# Tuning a nanobody against a MarR family regulator

The surface this nanobody covers is a patch of helices, strands and connecting loops on a MarR family DNA-binding transcriptional regulator from Pseudomonadota. It offers aromatic side chains to rest against, with charged residues around them.

Target sequence: MTDQSTCTEDLNDLPEADERLARLVRLAARGFNRSLQMRLATQNVTFGQWIFFRILWQEDGLSQRELSDRAHLTEPTAHSALTKMEELGYIVRRNIEGNRRRQHAFLTERGWQLRGLLEPLAIEANEVAVEGLTKDEQINLKRSLAKMIRNLEQDEKDAVRRGIRVPPTKGMGV

Starting nanobody: DVQLQESGGGLVQAGGSLRLSCAASGSISLAFQSGWWRQAPGKEREFVARIVFGDDIKLADSVKGRFTISIDSAENTLALQMNRLKPEDTAVYYCFAVRDDAYWGQGTQVTVSS

Modelled complex:
């Protein structure tokens, strides 16, 4: 009974075809992270450090709490990572004049110079992951993922409105 | 010792312009990363503009199209050209520079009357 006009069995020959989308997304995310981590290691940069670099290259001078929130890390975890980055000379943490209770992280020259070395590695990891996908497939995938992200964000908002306990977000940031 | 010194603040009518300047003393270089933050009365200090490597510029959304940041590497001075000023631009403007450490000026007052 194979229907050749659908060819869905050929497209679904992959061992992952019967997995729920959530599991496939998690597996892909793990693969992206590992591919990037392998590349970052050649520059002695950890994935955690990479997350803070991305944030700071876009907006420098953020507080540790702002960095923790954007990275989706607990404050102690963010503090530990930022301390290591300061020891390595990638950032400095200083109070902004007029606010002595809150330190802000600023990229040093070395931290900014790494942008030219590290961003191409992230681009390369992404290019490896999408090899064999057409441009249309990549566009459709991005569109589908964006819809799923919005649906899941709405689900959490609805849960909060109903008083359902929402677990704190703990994980690697974006 | 004053390591960064702002100048050029003052009182201006809405729609007017001001040019702020920041001079660095000693071994502090403005050519790597430098910029401007501001603090309005009763508010936290907020980012305005910065320049990295002399050509990578970022401006806060609230000032895009109105403010221009530039560096004179020969004079080791940083400038902020502020055009079409609004009352909400009223603040103390602080120069900053970062390389291996972060440095802040003492600020210059900008007041925009309606």

All structures and changes in binding described here come from computation, not experiment. Residues are numbered sequentially along each chain, not by an antibody convention.

In the starting model, the binder's CDR1 and CDR2 loops gather around target W112, which lies in a helix. CDR3 reaches target E109 in that helix and R94 and F106 in the strands, while framework residues cover the loop carrying target I96. Each trial makes a substitution in the parent, meaning the best design so far.

## Trial 1: R50Q

Substituting glutamine for the binder's R50, in CDR2, makes predicted binding much weaker. The arginine only grazes target W57 and W112, yet the variant cannot be placed reliably on the target. Such light contacts do not explain the loss, though arginine's length or charge may matter. R50 stays.

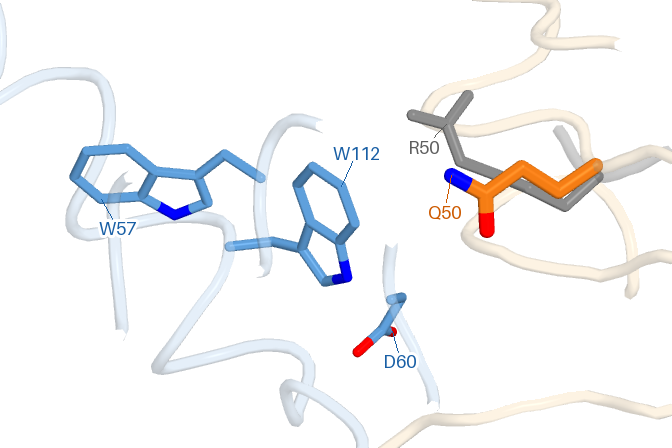
R50Q, with the old side chain in gray, the new one in orange, and target W57, D60 and W112 in blue. In every panel, a dashed line is a polar contact in that particular model; the discussion ignores those that don't recur across predictions.

## Trial 2: A102R

With A102R in the binder's CDR3, predicted binding is far weaker. The alanine rests against target R94, and the variant has no dependable bound model. A long, positive side chain beside another arginine probably brings repulsion and crowding, so the parent is kept.

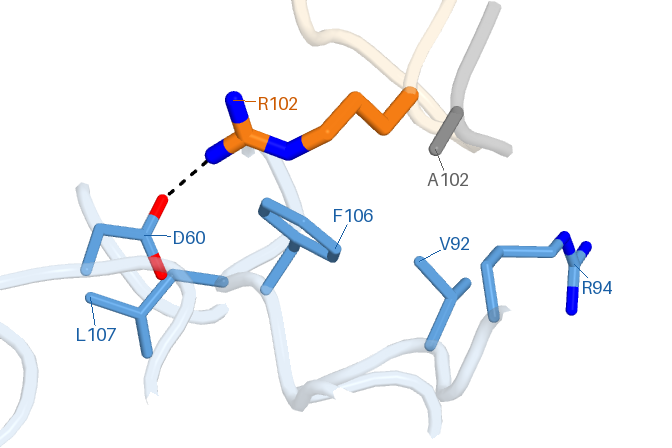
A102R with target D60, V92, R94, F106 and L107.

## Trial 3: R99W

R99W, also in CDR3, greatly weakens predicted binding. The binder's R99 lies against target E109, forming a salt bridge with its side chain and a hydrogen bond between the two backbones. With tryptophan, the binder's position becomes uncertain. A bulky, neutral ring cannot pair with the glutamate's charge and may also disturb the loop. The substitution is dropped.

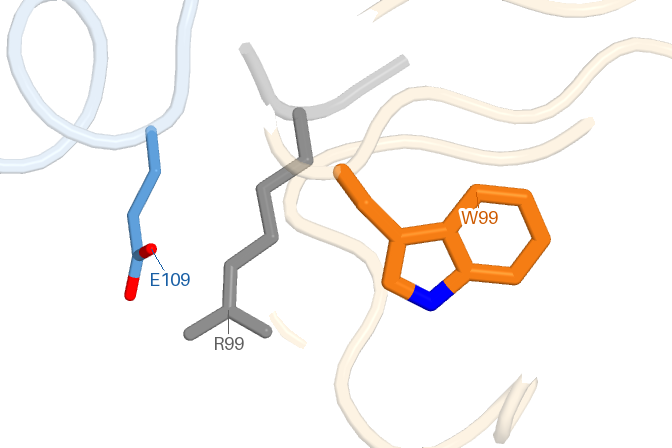
R99W beside target E109, with the variant laid onto the parent's pose.

## Trial 4: R50F

Phenylalanine at binder position 50 gives much weaker predicted binding. An aromatic ring might seem a natural partner for target W57 and W112, which the arginine brushes, but no convincing complex emerges. Since neither a neutral amide nor a ring replaces arginine, its charge and reach are plausibly what count. The parent is unchanged.

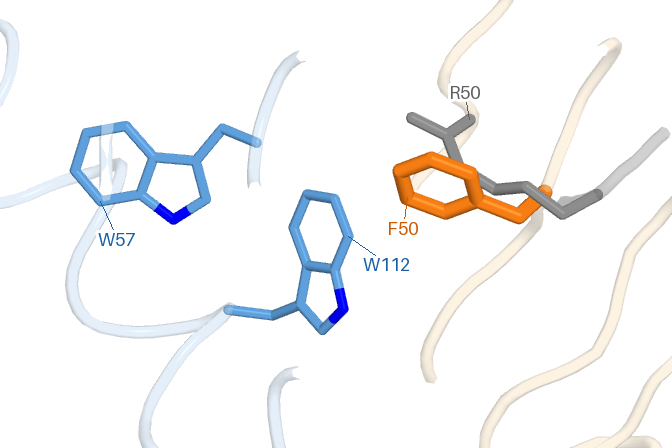
R50F near target W57 and W112.

## Trial 5: V98R

Predicted binding becomes far weaker when V98R is made in CDR3. The binder's valine makes a nonpolar contact with target F106, whereas the variant finds no well-defined placement. This spot may have too little room for a long side chain whose charge needs water or a partner. Valine is retained.

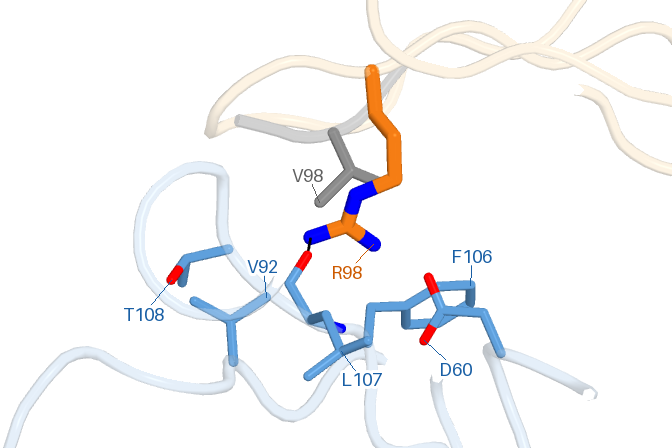
V98R among target D60, V92, F106, L107 and T108.

## Trial 6: K58N

The CDR2 substitution K58N leaves predicted binding much weaker. In the parent, binder K58 donates a hydrogen bond to the backbone of target Q58. The variant's model is too uncertain to read contacts from, but asparagine is shorter and uncharged, and may not span the gap. Lysine stays.

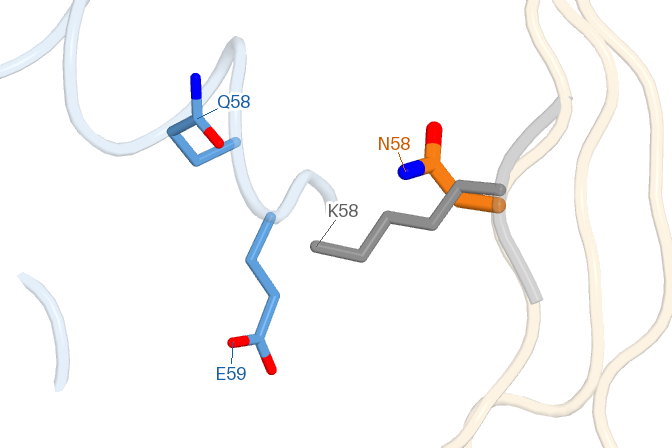
K58N in the binder, with target Q58 and E59.

## Trial 7: Q33P

With Q33P in the binder's CDR1, predicted binding is stronger. The glutamine hydrogen bonds to target D60 and the backbone of L107, and leans on W112. Proline gives up both hydrogen bonds, keeps the W112 contact and adds one with target E109.

The surroundings shift too. Binder F96 now meets target F106, binder F32 leaves target T108 and W112, and binder R99 loses its backbone hydrogen bond to target E109. Proline's compact, rigid ring may shape the loop for a better fit, enough to outweigh polar bonds that must compete with water. The Q33P variant becomes the parent.

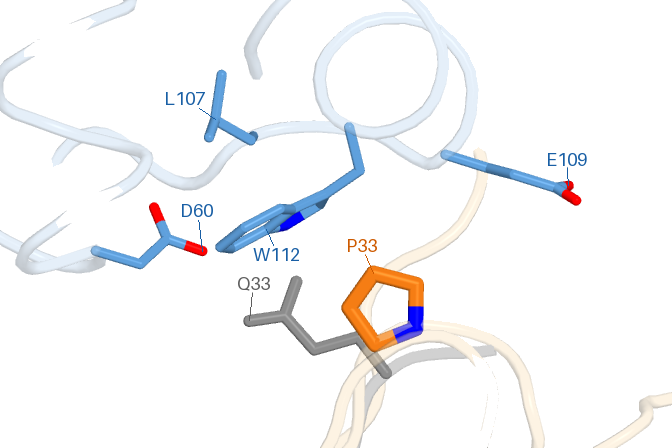
Q33P with target D60, L107, E109 and W112.

## Trial 8: D100V

D100V in CDR3 weakens predicted binding. The binder's aspartate only skims target V92, and valine makes similarly faint contact with V92 and T108. Meanwhile, binder V98 loses its contact with target F106. The added hydrophobic group seems to gain little while unsettling its neighbours, and it is not carried forward.

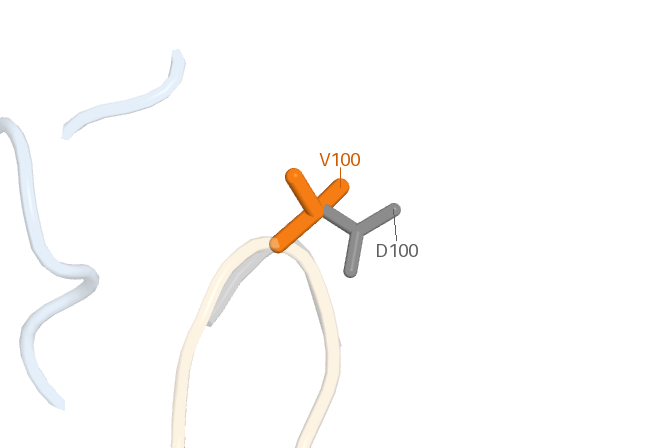
D100V, with no target residue close enough to be drawn.

## Trial 9: A102G

Trimming the binder's A102 to glycine results in weaker predicted binding. Alanine's contact with target R94 gives way to a hydrogen bond from the glycine backbone to that residue, and binder V98 parts from target F106. The new bond apparently does not repay the lost packing and greater loop flexibility. Alanine remains.

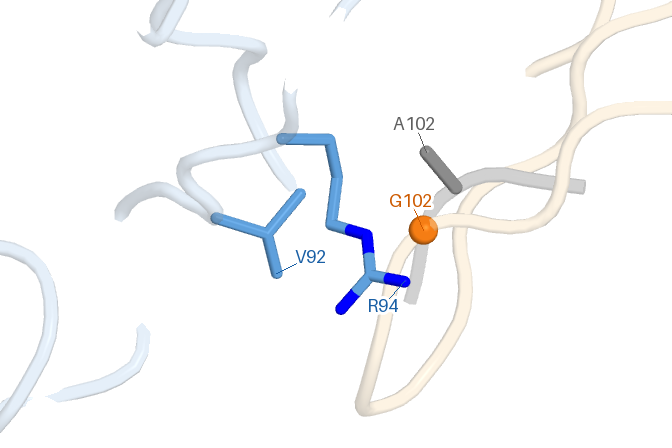
A102G beside target V92 and R94.

## Trial 10: A102L

A102L leaves predicted binding about the same. The binder's leucine keeps the contact with target R94 and also reaches F106, without a clear benefit. Because a larger nonpolar group is tolerated, the trouble with arginine here was probably its charge or extra length. The parent keeps alanine.

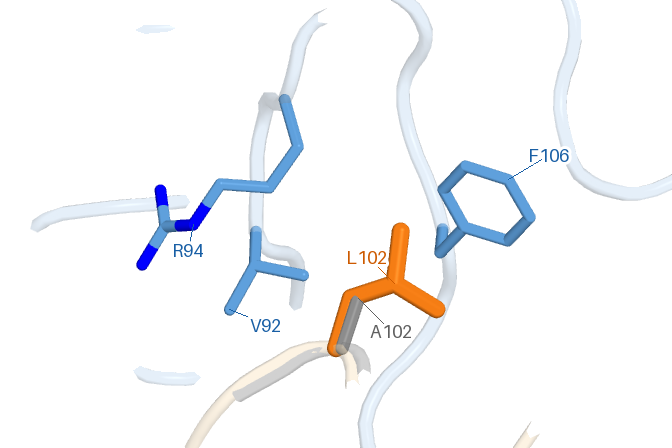
A102L with target V92, R94 and F106.

## Trial 11: R50D

Reversing the charge at binder position 50 with R50D makes predicted binding far weaker. In the current parent, R50 hydrogen bonds to the backbone of target W57 and lies against W112. The variant yields no trustworthy arrangement. Aspartate is short, cannot donate that hydrogen bond and may be repelled by nearby target D60. Together with the glutamine and phenylalanine results, this suggests a need for a long, positive donor, and R50 is kept.

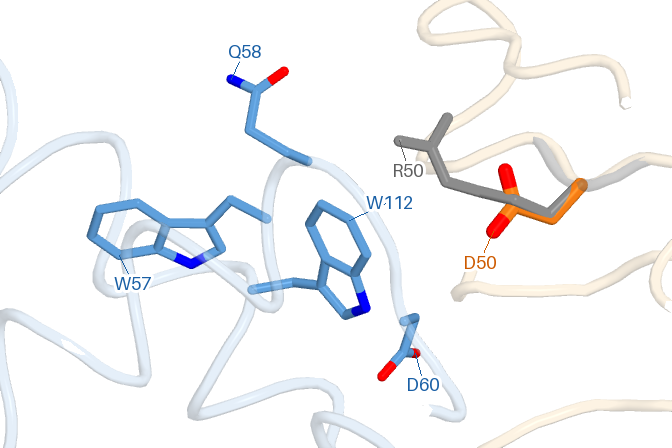
R50D laid onto the parent's pose, with target W57, Q58, D60 and W112.

## Trial 12: F32Y

Predicted binding is essentially unchanged by F32Y in the binder's CDR1. Both rings sit against target E109, and tyrosine's hydroxyl picks up no hydrogen bond to the target. A polar group with no partner would be expected to add little. Phenylalanine stays.

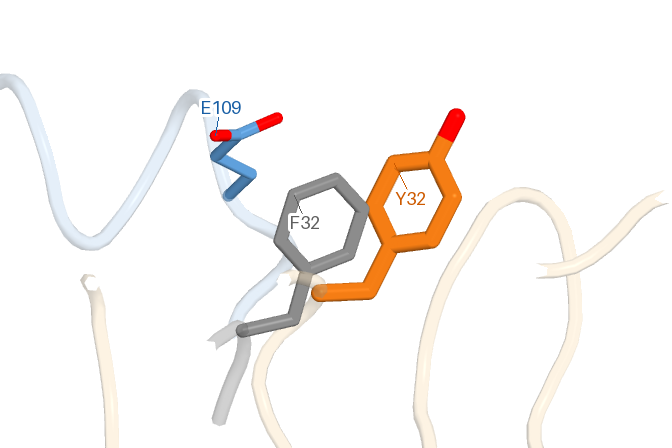
F32Y next to target E109.

## Trial 13: V98A

Shortening the binder's V98 to alanine strengthens predicted binding. Where valine touches target F106, alanine settles against T108. Binder R99 regains its backbone hydrogen bond with target E109, although binder A102 loses contact with target R94. The smaller side chain may let CDR3 sit closer to the start of the helix, which would also fit the poor result with arginine. V98A joins Q33P in the parent.

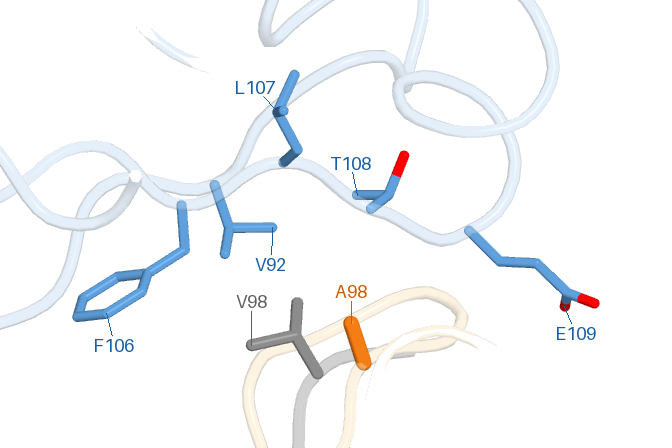
V98A among target V92, F106, L107, T108 and E109.

## Trial 14: I28T

I28T in the binder's CDR1 gives stronger predicted binding. Neither isoleucine nor threonine makes a lasting contact with the target, so the contacts do not explain the gain. An indirect effect on loop shape is possible. The substitution is carried forward.

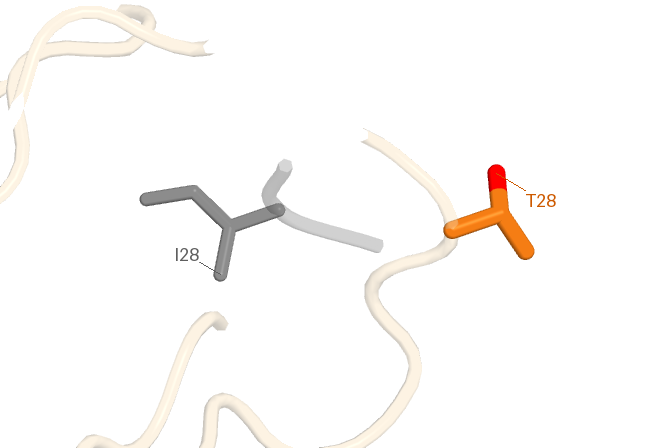
I28T, with the old binder laid onto the new pose and no target residue near enough to be drawn.

## Trial 15: A98R

When the binder's A98 becomes arginine, predicted binding is much weaker. In this parent the alanine lightly brushes target L107, T108, E109 and W112, and the variant cannot be positioned with any certainty. Arginine has now fared badly here in two different parents, supporting the idea that space is tight. Alanine is retained.

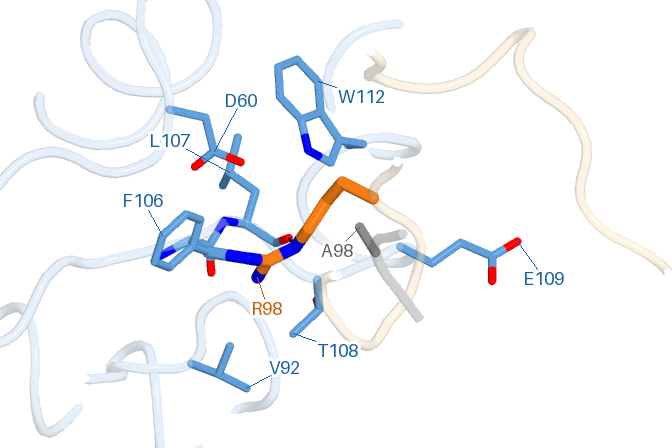
A98R with surrounding target residues, including F106, L107, T108, E109 and W112.

## The final design: I28T, Q33P and V98A

The best design overall carries I28T, Q33P and V98A. Its predicted binding is far stronger than that of the starting nanobody, though confidence in the modelled interface is only moderate.

Final sequence: DVQLQESGGGLVQAGGSLRLSCAASGSTSLAFPSGWWRQAPGKEREFVARIVFGDDIKLADSVKGRFTISIDSAENTLALQMNRLKPEDTAVYYCFAARDDAYWGQGTQVTVSS

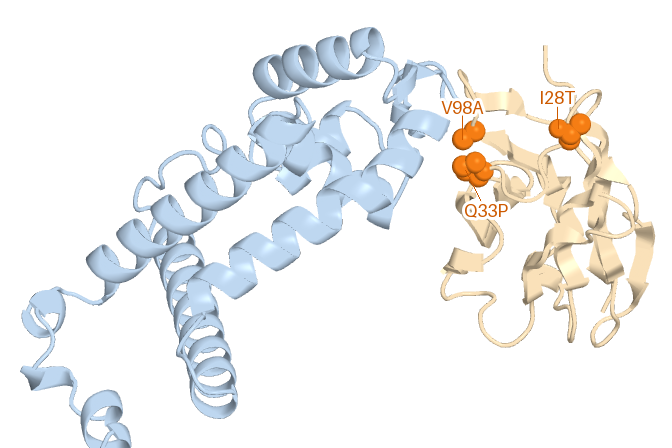
The final complex, with the target in pale blue, the binder in pale orange and the I28T, Q33P and V98A side chains as orange spheres.

## What this target wants from a binder

The predictions favor covering two aromatic residues on the target. W112 is surrounded by binder P33, R50, V52 and F53, and F106 by binder W37, F96, A102 and W104. Polar contacts border these mostly nonpolar clusters. Binder D56, D101 and R45 form salt bridges with target R115, R94 and E97, respectively, and binder Q39 and E44 hydrogen bond to the target loop holding E97 and N99. Many of these positions were never varied, so their roles rest on the model alone.

Among the tested binder positions, the predictions favor long, positive side chains at 50, 58 and 99. R50 and K58 reach the target's backbone, and R50 is preferred even though it ends up near the like charge of target R115. R99 holds target E109 backbone to backbone in the final model, and has been compared only with tryptophan. Compact residues do best at two other sites, proline at 33 and alanine at 98. Position 102 suits a nonpolar alanine or leucine, position 32 accepts phenylalanine or tyrosine, and threonine is favored at 28 without steady target contact.

The models argue against arginine at binder positions 98 or 102, glycine at 102, valine at 100, and giving up the positive side chains at 50, 58 and 99.